Engineer: How does a nanobody cover a site that mixes exposed hydrophobic side chains, charged helices and a polar strand edge? The target is bacterial ribosome-binding factor A.

Target sequence: MNQRNHRLSELIYREIGSIILTEMRDPRFKDLTITGVKLNDDLSYAKVYFTIPDHTKIKETAKALNHAQGFFRSKIGERIDIKYIPQIKFYFDESQQNADKIEQIFREIHSEKLNS

Starting nanobody: QVQLQESGGGLVQAGGSLRLSCAASGNTFNIIATGWYRQAPGKEREFVAGIVSGGITKYADSVKGRFTISRDNAKNTVYLQMNSLKPEDTAVYYCAVLRRRGGTGTDRDSYWGQGTQVTVSS

Predicted complex (target, then binder):
């Protein structure tokens, strides 16, 4: 991942989170967590990963988020100074359903030292 | 920035119960996991229980069936209900969160509370 790709993914991540928190009142999004953004190499397409605790609502939530793609792109265009706004698609983050990946998360937290 | 405040520790008789709370201040939509860890004097810190943003929980074998972790998103608070407490549960209990700072998998930070003492007398 090049430096431009990394910087743009950070900006998109931050802005999508802010938009959901401050500008959307859809109750389907109240417990939503954005867990990552991955851009393709030419920066034309962003995969945005999310989680919710109620897994019976995954399909409904993904559908609502993706129906709002235009809203997200419009708001990102207002907030980030880029010429072409990538296409955006939301995916449920399935990695948290894997026991080994969950263990890795808590090992990662554990490996950091407390501040002295 | 995330700040964590633990509460609910104290002295309790064996067989008793305590409920620990970990209140997070700041933007919690990007907290992808919260864990409880504990450290007894002279021992290494160990994992106790954790919950990921997708709702799945994990427990250390020594606490399974006795401890329950839960999350209240409206209050930005994670709880550890500790039942059937034993003297060997005596420790300082820390909550910690993994927060995503950016959009890539490597842009993650962890934050730790200052800890709360749990003492279980026989």
């Amino acid at each position: 991942m090049n430096q431009r790709n990394h910087r743009l993914s950070e900006l998109i991540y931050r802005e999508i989170g802010s938009i959901i928190l401050t500008e959307m009142r859809d109750p389907r999004f109240k417990d939503l967590t954005i867990t990552g953004v991955k851009l393709n190499d030419d920066l034309s397409y962003a995969k945005v990963y999310f989680t919710i605790p109620d897994h019976t609502k995954i399909k409904e939530t993904a559908k609502a988020l993706n129906h709002a793609q235009g809203f997200f792109r419009s708001k990102i265009g207002e907030r980030i100074d880029i010429k072409y706004i990538p296409q955006i698609k939301f995916y449920f983050d399935e990695s948290q359903q894997n026991a080994d990946k969950i263990e890795q998360i808590f090992r990662e937290i554990h490996s950091e030292k407390l501040n002295s | 920035q995330v700040q964590l405040q633990e509460s609910g520790g104290g002295l309790v008789q064996a067989g008793g119960s305590l409920r620990l709370s970990c209140a997070a201040s700041g933007n919690t939509f990007n907290i992808i996991a919260t864990g409880w860890y504990r450290q007894a004097p002279g021992k290494e810190r160990e994992f106790v229980a954790g919950i990921v943003s997708g709702g799945i929980t994990k427990y250390a074998d020594s606490v399974k069936g006795r401890f329950t972790i839960s999350r209240d998103n409206a209050k930005n608070t994670v709880y550890l209900q500790m039942n059937s407490l034993k003297p060997e549960d005596t420790a300082v209990y820390y909550c910690a969160v993994l927060r995503r700072r950016g959009g890539t998998g490597t842009d993650r930070d962890s934050y730790w509370g200052q800890g709360t003492q749990v003492t279980v007398s026989s």

Analyst: It has to bury nonpolar surface without stranding polar groups. All structures and outcomes here are computed, not measured. Numbering is sequential along each chain; replaced residues belong to the binder, and the residues they contact belong to the target.

Engineer: The first variant has I32R, T34N, G35S and S110E. I32 rests on target T35, binder T34 and G35 graze F106, and S110 hydrogen-bonds to E112. Do these do anything to binding?

Analyst: Yes, they are predicted to weaken it greatly, and no reliable pose emerges. A glutamate near target E112 could be repelled, but no single replacement can be blamed.

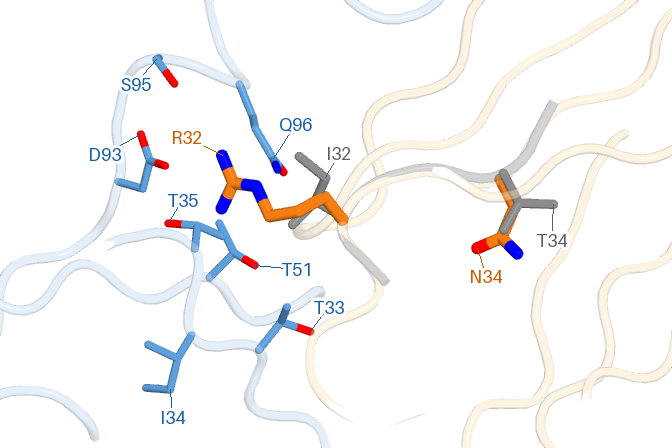
I32R and T34N, laid onto the earlier pose near target T33, I34 and T35, with old side chains gray, new ones orange and target residues blue. In every panel, a dashed line is a polar contact in that particular model; a bond that most other predictions lack is treated as absent in the text.

Engineer: G50, in CDR2, only brushes F106. Briefly: G50F and binding?

Analyst: It severely impairs predicted binding, leaving the placement uncertain. Binder A33, F47 and V52 already surround F106, so there is probably no room for another ring.

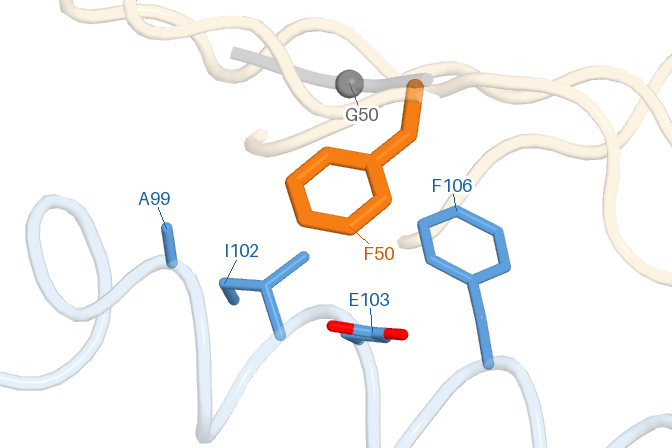
G50F near target I102, E103 and F106.

Engineer: L98, in CDR3, lies against I109. Would the binder bind better or worse after L98N?

Analyst: Much worse, in the prediction. Asparagine touches I105 and I109, but these hydrocarbon side chains offer its amide no hydrogen bonds, so burying it is probably costly.

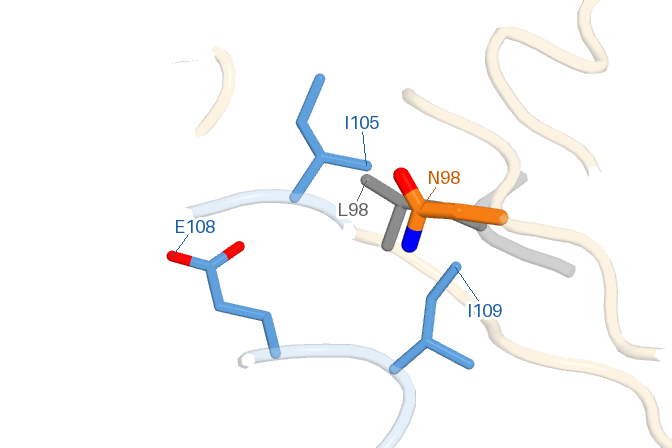
L98N near target I105, E108 and I109.

Engineer: Take I31T, V52M, A96V and R100Y. I31 grazes T33, and A96 grazes I109. V52 contacts Q96, I102 and F106, while R100 lies on Y13 and hydrogen-bonds to it and T35. Stronger binder, weaker binder, or no change?

Analyst: A far weaker predicted binder, with no dependable pose. Larger side chains at 52 and 96 might crowd the target's helix, though neither is isolated.

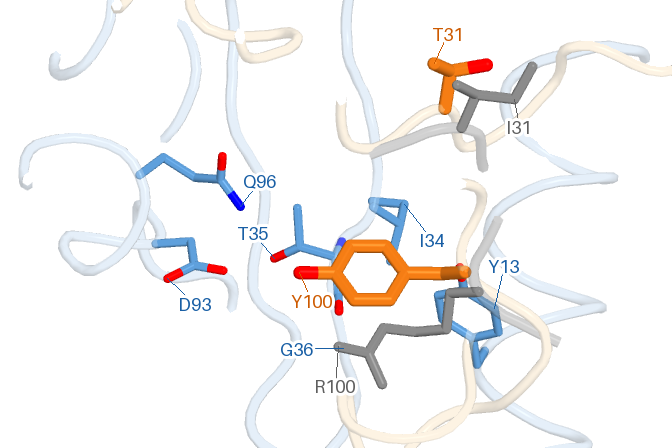
R100Y and I31T near target Y13, T35 and Q96.

Engineer: Next come F29V, N30A, G35A and G102K. F29 covers G17 and I34, N30 meets Y13, G35 skims F106, and G102 skims E10 and Y13. Is this an improvement?

Analyst: No, a large predicted step backward, without a trustworthy pose. Shrinking F29 may uncover the flat patch at G17, but the other replacements could matter too.

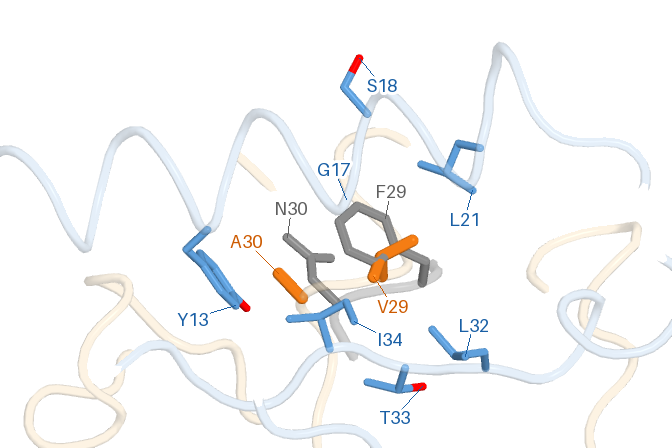
F29V and N30A near target Y13, G17 and I34.

Engineer: Consider S53N, G54V, K58Y and R101L. S53 hydrogen-bonds to T51 and Q96, and G54's backbone to H55 and Q96. K58 lies along I102 and E103; R101 grazes Y13. Do they affect binding?

Analyst: Yes, predicted binding falls sharply, and no convincing pose remains. Added bulk may disrupt the hydrogen bonds of the CDR2 turn.

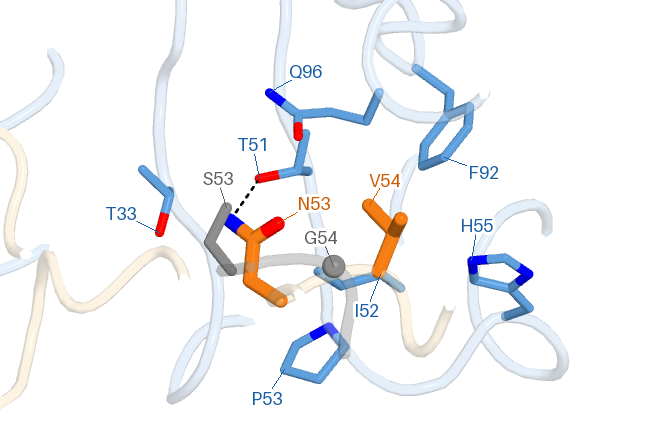
G54V and S53N near target T51, H55 and Q96.

Engineer: G54D alters that same glycine, and R108Y replaces an arginine salt-bridged to target E108. Their effect on binding?

Analyst: They badly impair it in the model, with no settled pose. A buried carboxylate or the loss of the salt bridge could each contribute.

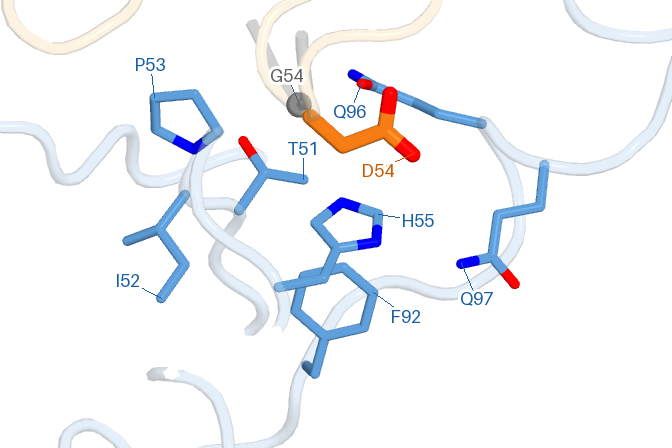
G54D near target T51, H55 and Q96.

Engineer: What about I56A, K58T, R100K and S110R? I56 touches Q97 and I102; the others contact I102 and E103, Y13 and T35, and E112, respectively. Better or worse?

Analyst: Neither, it should be similar. A56 makes little contact, but T58 reaches F106, K100 keeps the hydrogen bonds to Y13 and T35, and R110 bonds to E108's backbone. Gains and losses may cancel. The starting design remains the reference.

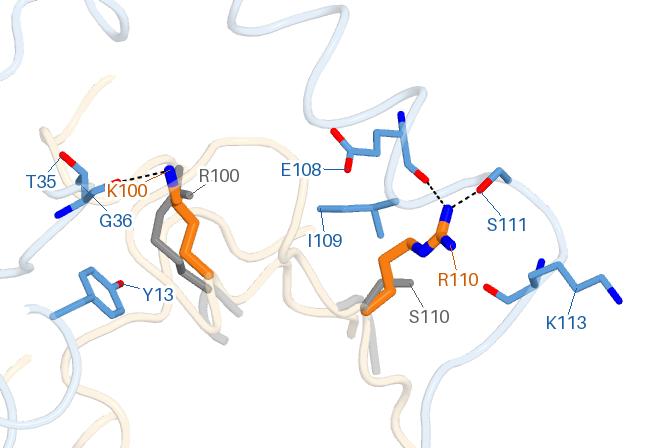
S110R and R100K near target Y13, T35, E108 and I109.

Engineer: Now V52T, I56S, G103S and R108Y. V52 and I56 flank I102, G103 pairs backbone to backbone with V37, and R108 has its salt bridge. Which bin: stronger, weaker or unchanged?

Analyst: Weaker, by prediction. S103 hydrogen-bonds to S9 but loses the V37 pairing, and Y108 touches E108 without the charge attraction. Putting polar groups beside I102 may also cost something.

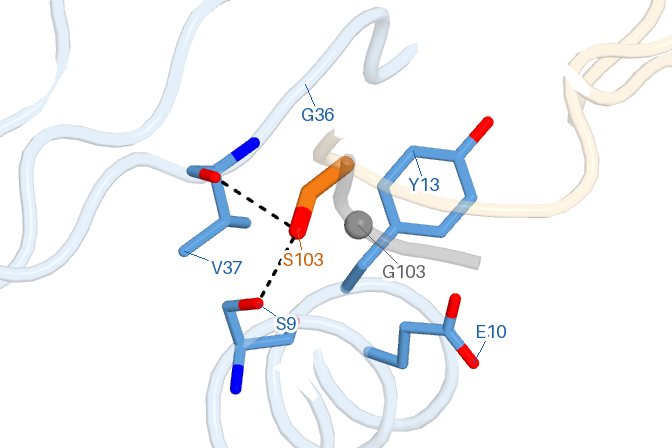
G103S near target S9, Y13 and V37.

Engineer: I56F and R101T replace the isoleucine on Q97 and I102 and the arginine grazing Y13. Does this improve on the best design so far?

Analyst: Yes, a predicted improvement, and both carry forward. F56 spreads over H55, Q96, Q97 and I102, while T101 scarcely reaches E10. The ring's broader coverage is the likelier cause, though it isn't isolated.

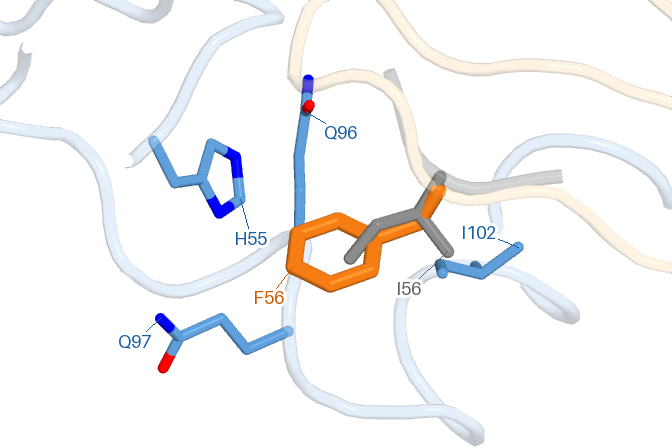
I56F near target H55, Q96, Q97 and I102.

Engineer: R100 now lies on Y13 and T35, hydrogen-bonding to T35's backbone. Does R100V do anything to binding?

Analyst: Yes, it strengthens predicted binding and is kept. Valine gives up the hydrogen bond but stays on Y13, and binder F29 now reaches that ring too. A compact nonpolar group probably costs less to bury here than a flexible, charged one.

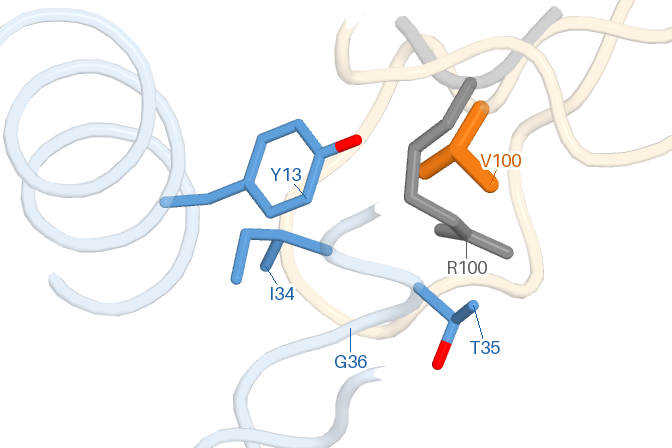
R100V near target Y13 and T35.

Engineer: I32, in CDR1, sits against target T35. I32N and binding?

Analyst: Greatly impaired, the model says. Asparagine still touches T35, so the contacts explain little. The position may need a hydrophobic side chain to support the binder's loops.

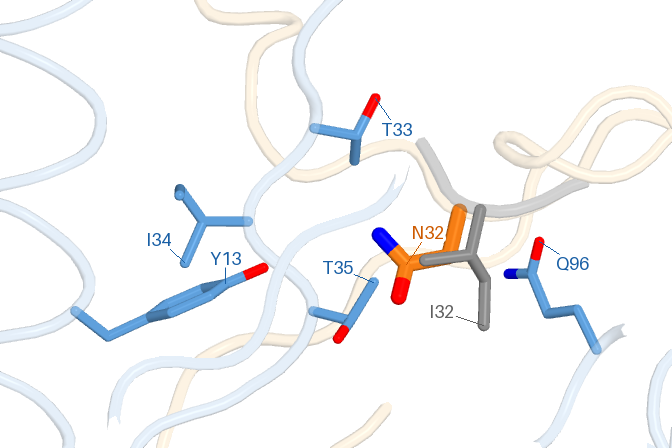
I32N near target T33, I34 and T35.

Engineer: Take F29G, L98I, T104V and D107E. F29 covers Y13, G17 and L21 and pairs with I34's backbone. L98 contacts I105, E108 and I109, T104 grazes S9, G36 and V37, and D107 sits near the like-charged E10. Would binding be better or worse?

Analyst: Far worse, as modelled. G29 loses both the packing and the backbone pairing, I98 misses I105, V104 makes only slight contact, and E107 has no steady partner. The missing ring is my main suspect, without proof.

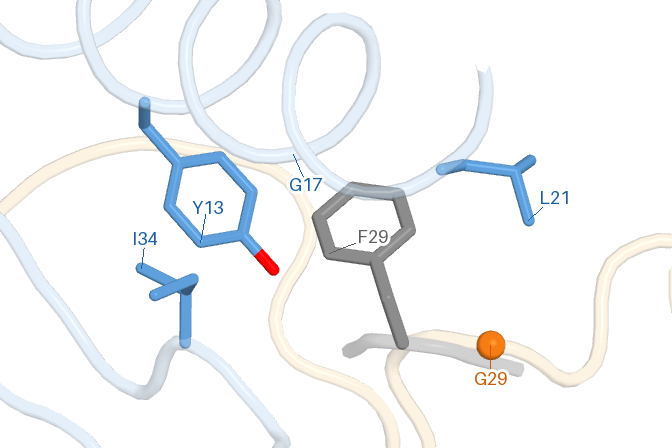
F29G near target Y13, G17, L21 and I34.

Engineer: With T101R and S110T, T101 has no steady partner, while S110 touches I109 and bonds to E112 through its backbone. Stronger, weaker or no change?

Analyst: No real predicted change, so they aren't adopted. R101 only brushes the target, and T110 rests on I109 and E112. Both positions appear tolerant.

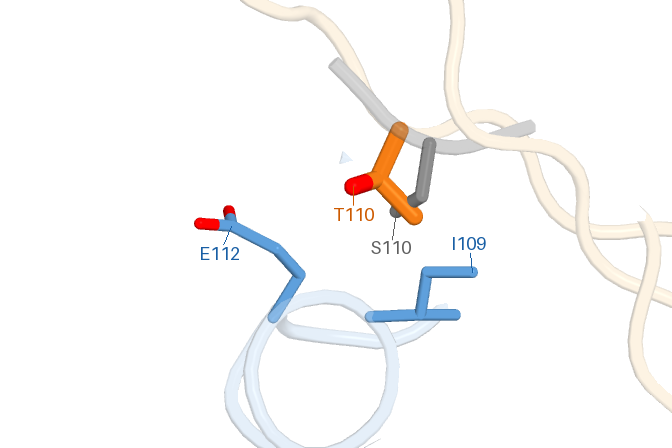
S110T near target I109 and E112.

Engineer: G54 still bonds to H55 and Q96 through its backbone. Is G54R an improvement on the best design so far?

Analyst: No, it is predicted to be a big step backward. Arginine keeps those bonds, adds bonds to H55 and Q97, and reaches F92, although binder K58 leaves I102. The extra contacts don't account for the result; strain or a buried charge might.

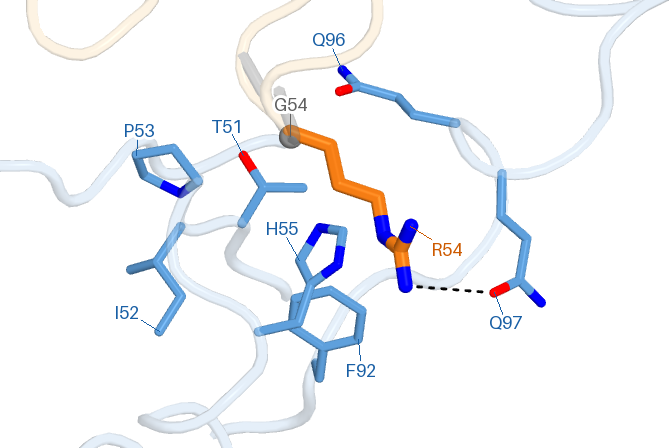
G54R near target H55, F92, Q96 and Q97.

Engineer: Consider I32L and V100I together with T101R and S110T. I32 touches T35, V100 touches Y13, T101 is free, and S110 meets I109 and E112. Do they change binding?

Analyst: Yes, they strengthen it in the prediction, and all carry forward. L32 contacts I105 instead, I100 spans Y13 and T35, and binder V52 also gains I105. Since T101R and S110T were neutral together, better hydrophobic fit at 32, 100 or both is the likely reason.

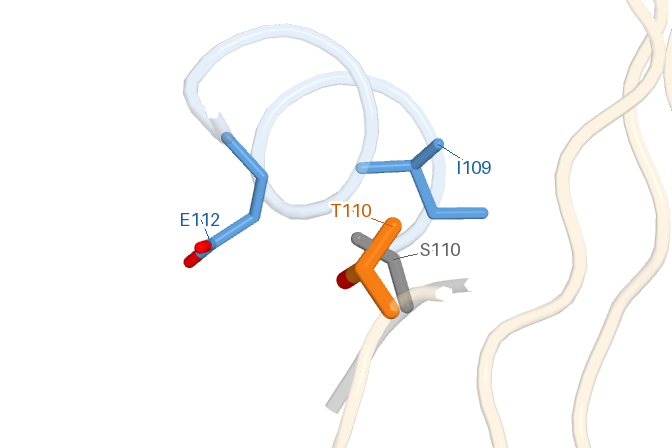
S110T near target I109 and E112.

Engineer: Next are N30S, G54S, I100R and T104S. N30 and I100 share Y13, I100 also meets T35, G54 bonds to H55 and Q96, and T104 touches M1. What happens to binding?

Analyst: It is heavily impaired, by prediction. S30, S54 and R100 all add hydrogen bonds, but S104 loses M1, and binder F29 loses Y13 and its pairing with I34. Arginine's return probably contributes, given the earlier gain from R100V.

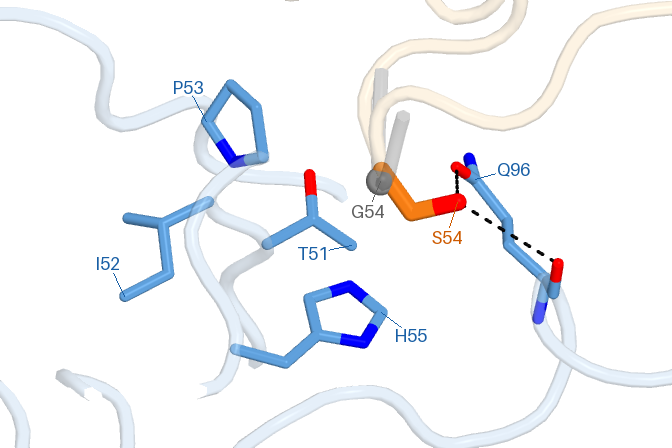
G54S near target T51, H55 and Q96.

Engineer: S53 touches T33 and hydrogen-bonds to T51 and Q96; K58 lies along I102 and E103. Better or worse after S53I and K58I?

Analyst: Much worse in the model, with no reliable pose. Isoleucine cannot replace the serine's side-chain hydrogen bonding and may not fit, though K58I could share the blame.

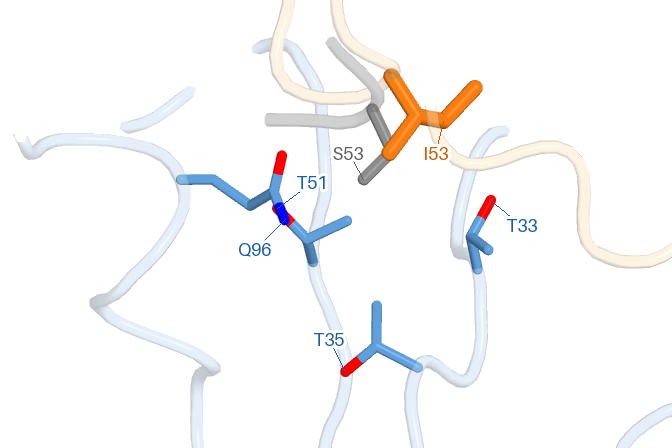
S53I near target T33, T51 and Q96.

Engineer: G54A adds a methyl to the residue bonded to H55 and Q96. Stronger, weaker or unchanged?

Analyst: Predicted binding is about unchanged, so glycine stays. Alanine keeps the backbone bonds and touches T51 and Q96. The turn seems to have room for a methyl without profiting from it.

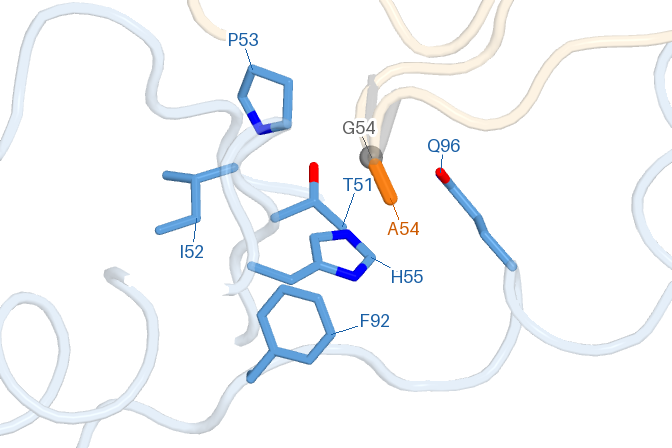
G54A near target T51, H55 and Q96.

Engineer: Which design comes out best overall?

Analyst: The one carrying I32L, I56F, V100I and S110T, with R101 restored. It has a confidently modelled interface and is predicted to bind far better than the start.

Final sequence: QVQLQESGGGLVQAGGSLRLSCAASGNTFNILATGWYRQAPGKEREFVAGIVSGGFTKYADSVKGRFTISRDNAKNTVYLQMNSLKPEDTAVYYCAVLRIRGGTGTDRDTYWGQGTQVTVSS

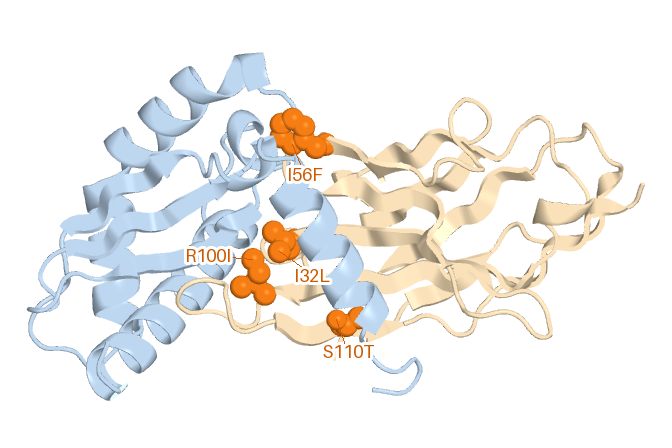
The whole final complex, with the target pale blue, the binder pale orange and side chains that differ from the start as orange spheres.

Engineer: So what does this target want from a binder?

Analyst: The predictions favor nonpolar cover on the target's I102, I105, F106 and I109, supplied by binder L32, A33, V52 and L98 and framework Y37, F47 and W112. They also favor an aliphatic residue at 100 against target Y13, and appear to favor rings at 29, over G17 and L21, and at 56, beside H55 and Q97.

The binder's polar contacts seem worth keeping: S53 with T51 and Q96, G103's backbone with V37, and R108 with E108. Position 54 does best as glycine or alanine, while 101 and 110 look more forgiving. The predictions disfavor bulk at 50, arginine at 54, and asparagine at 32 or 98, and extra hydrogen bonds alone are no sign of a better design.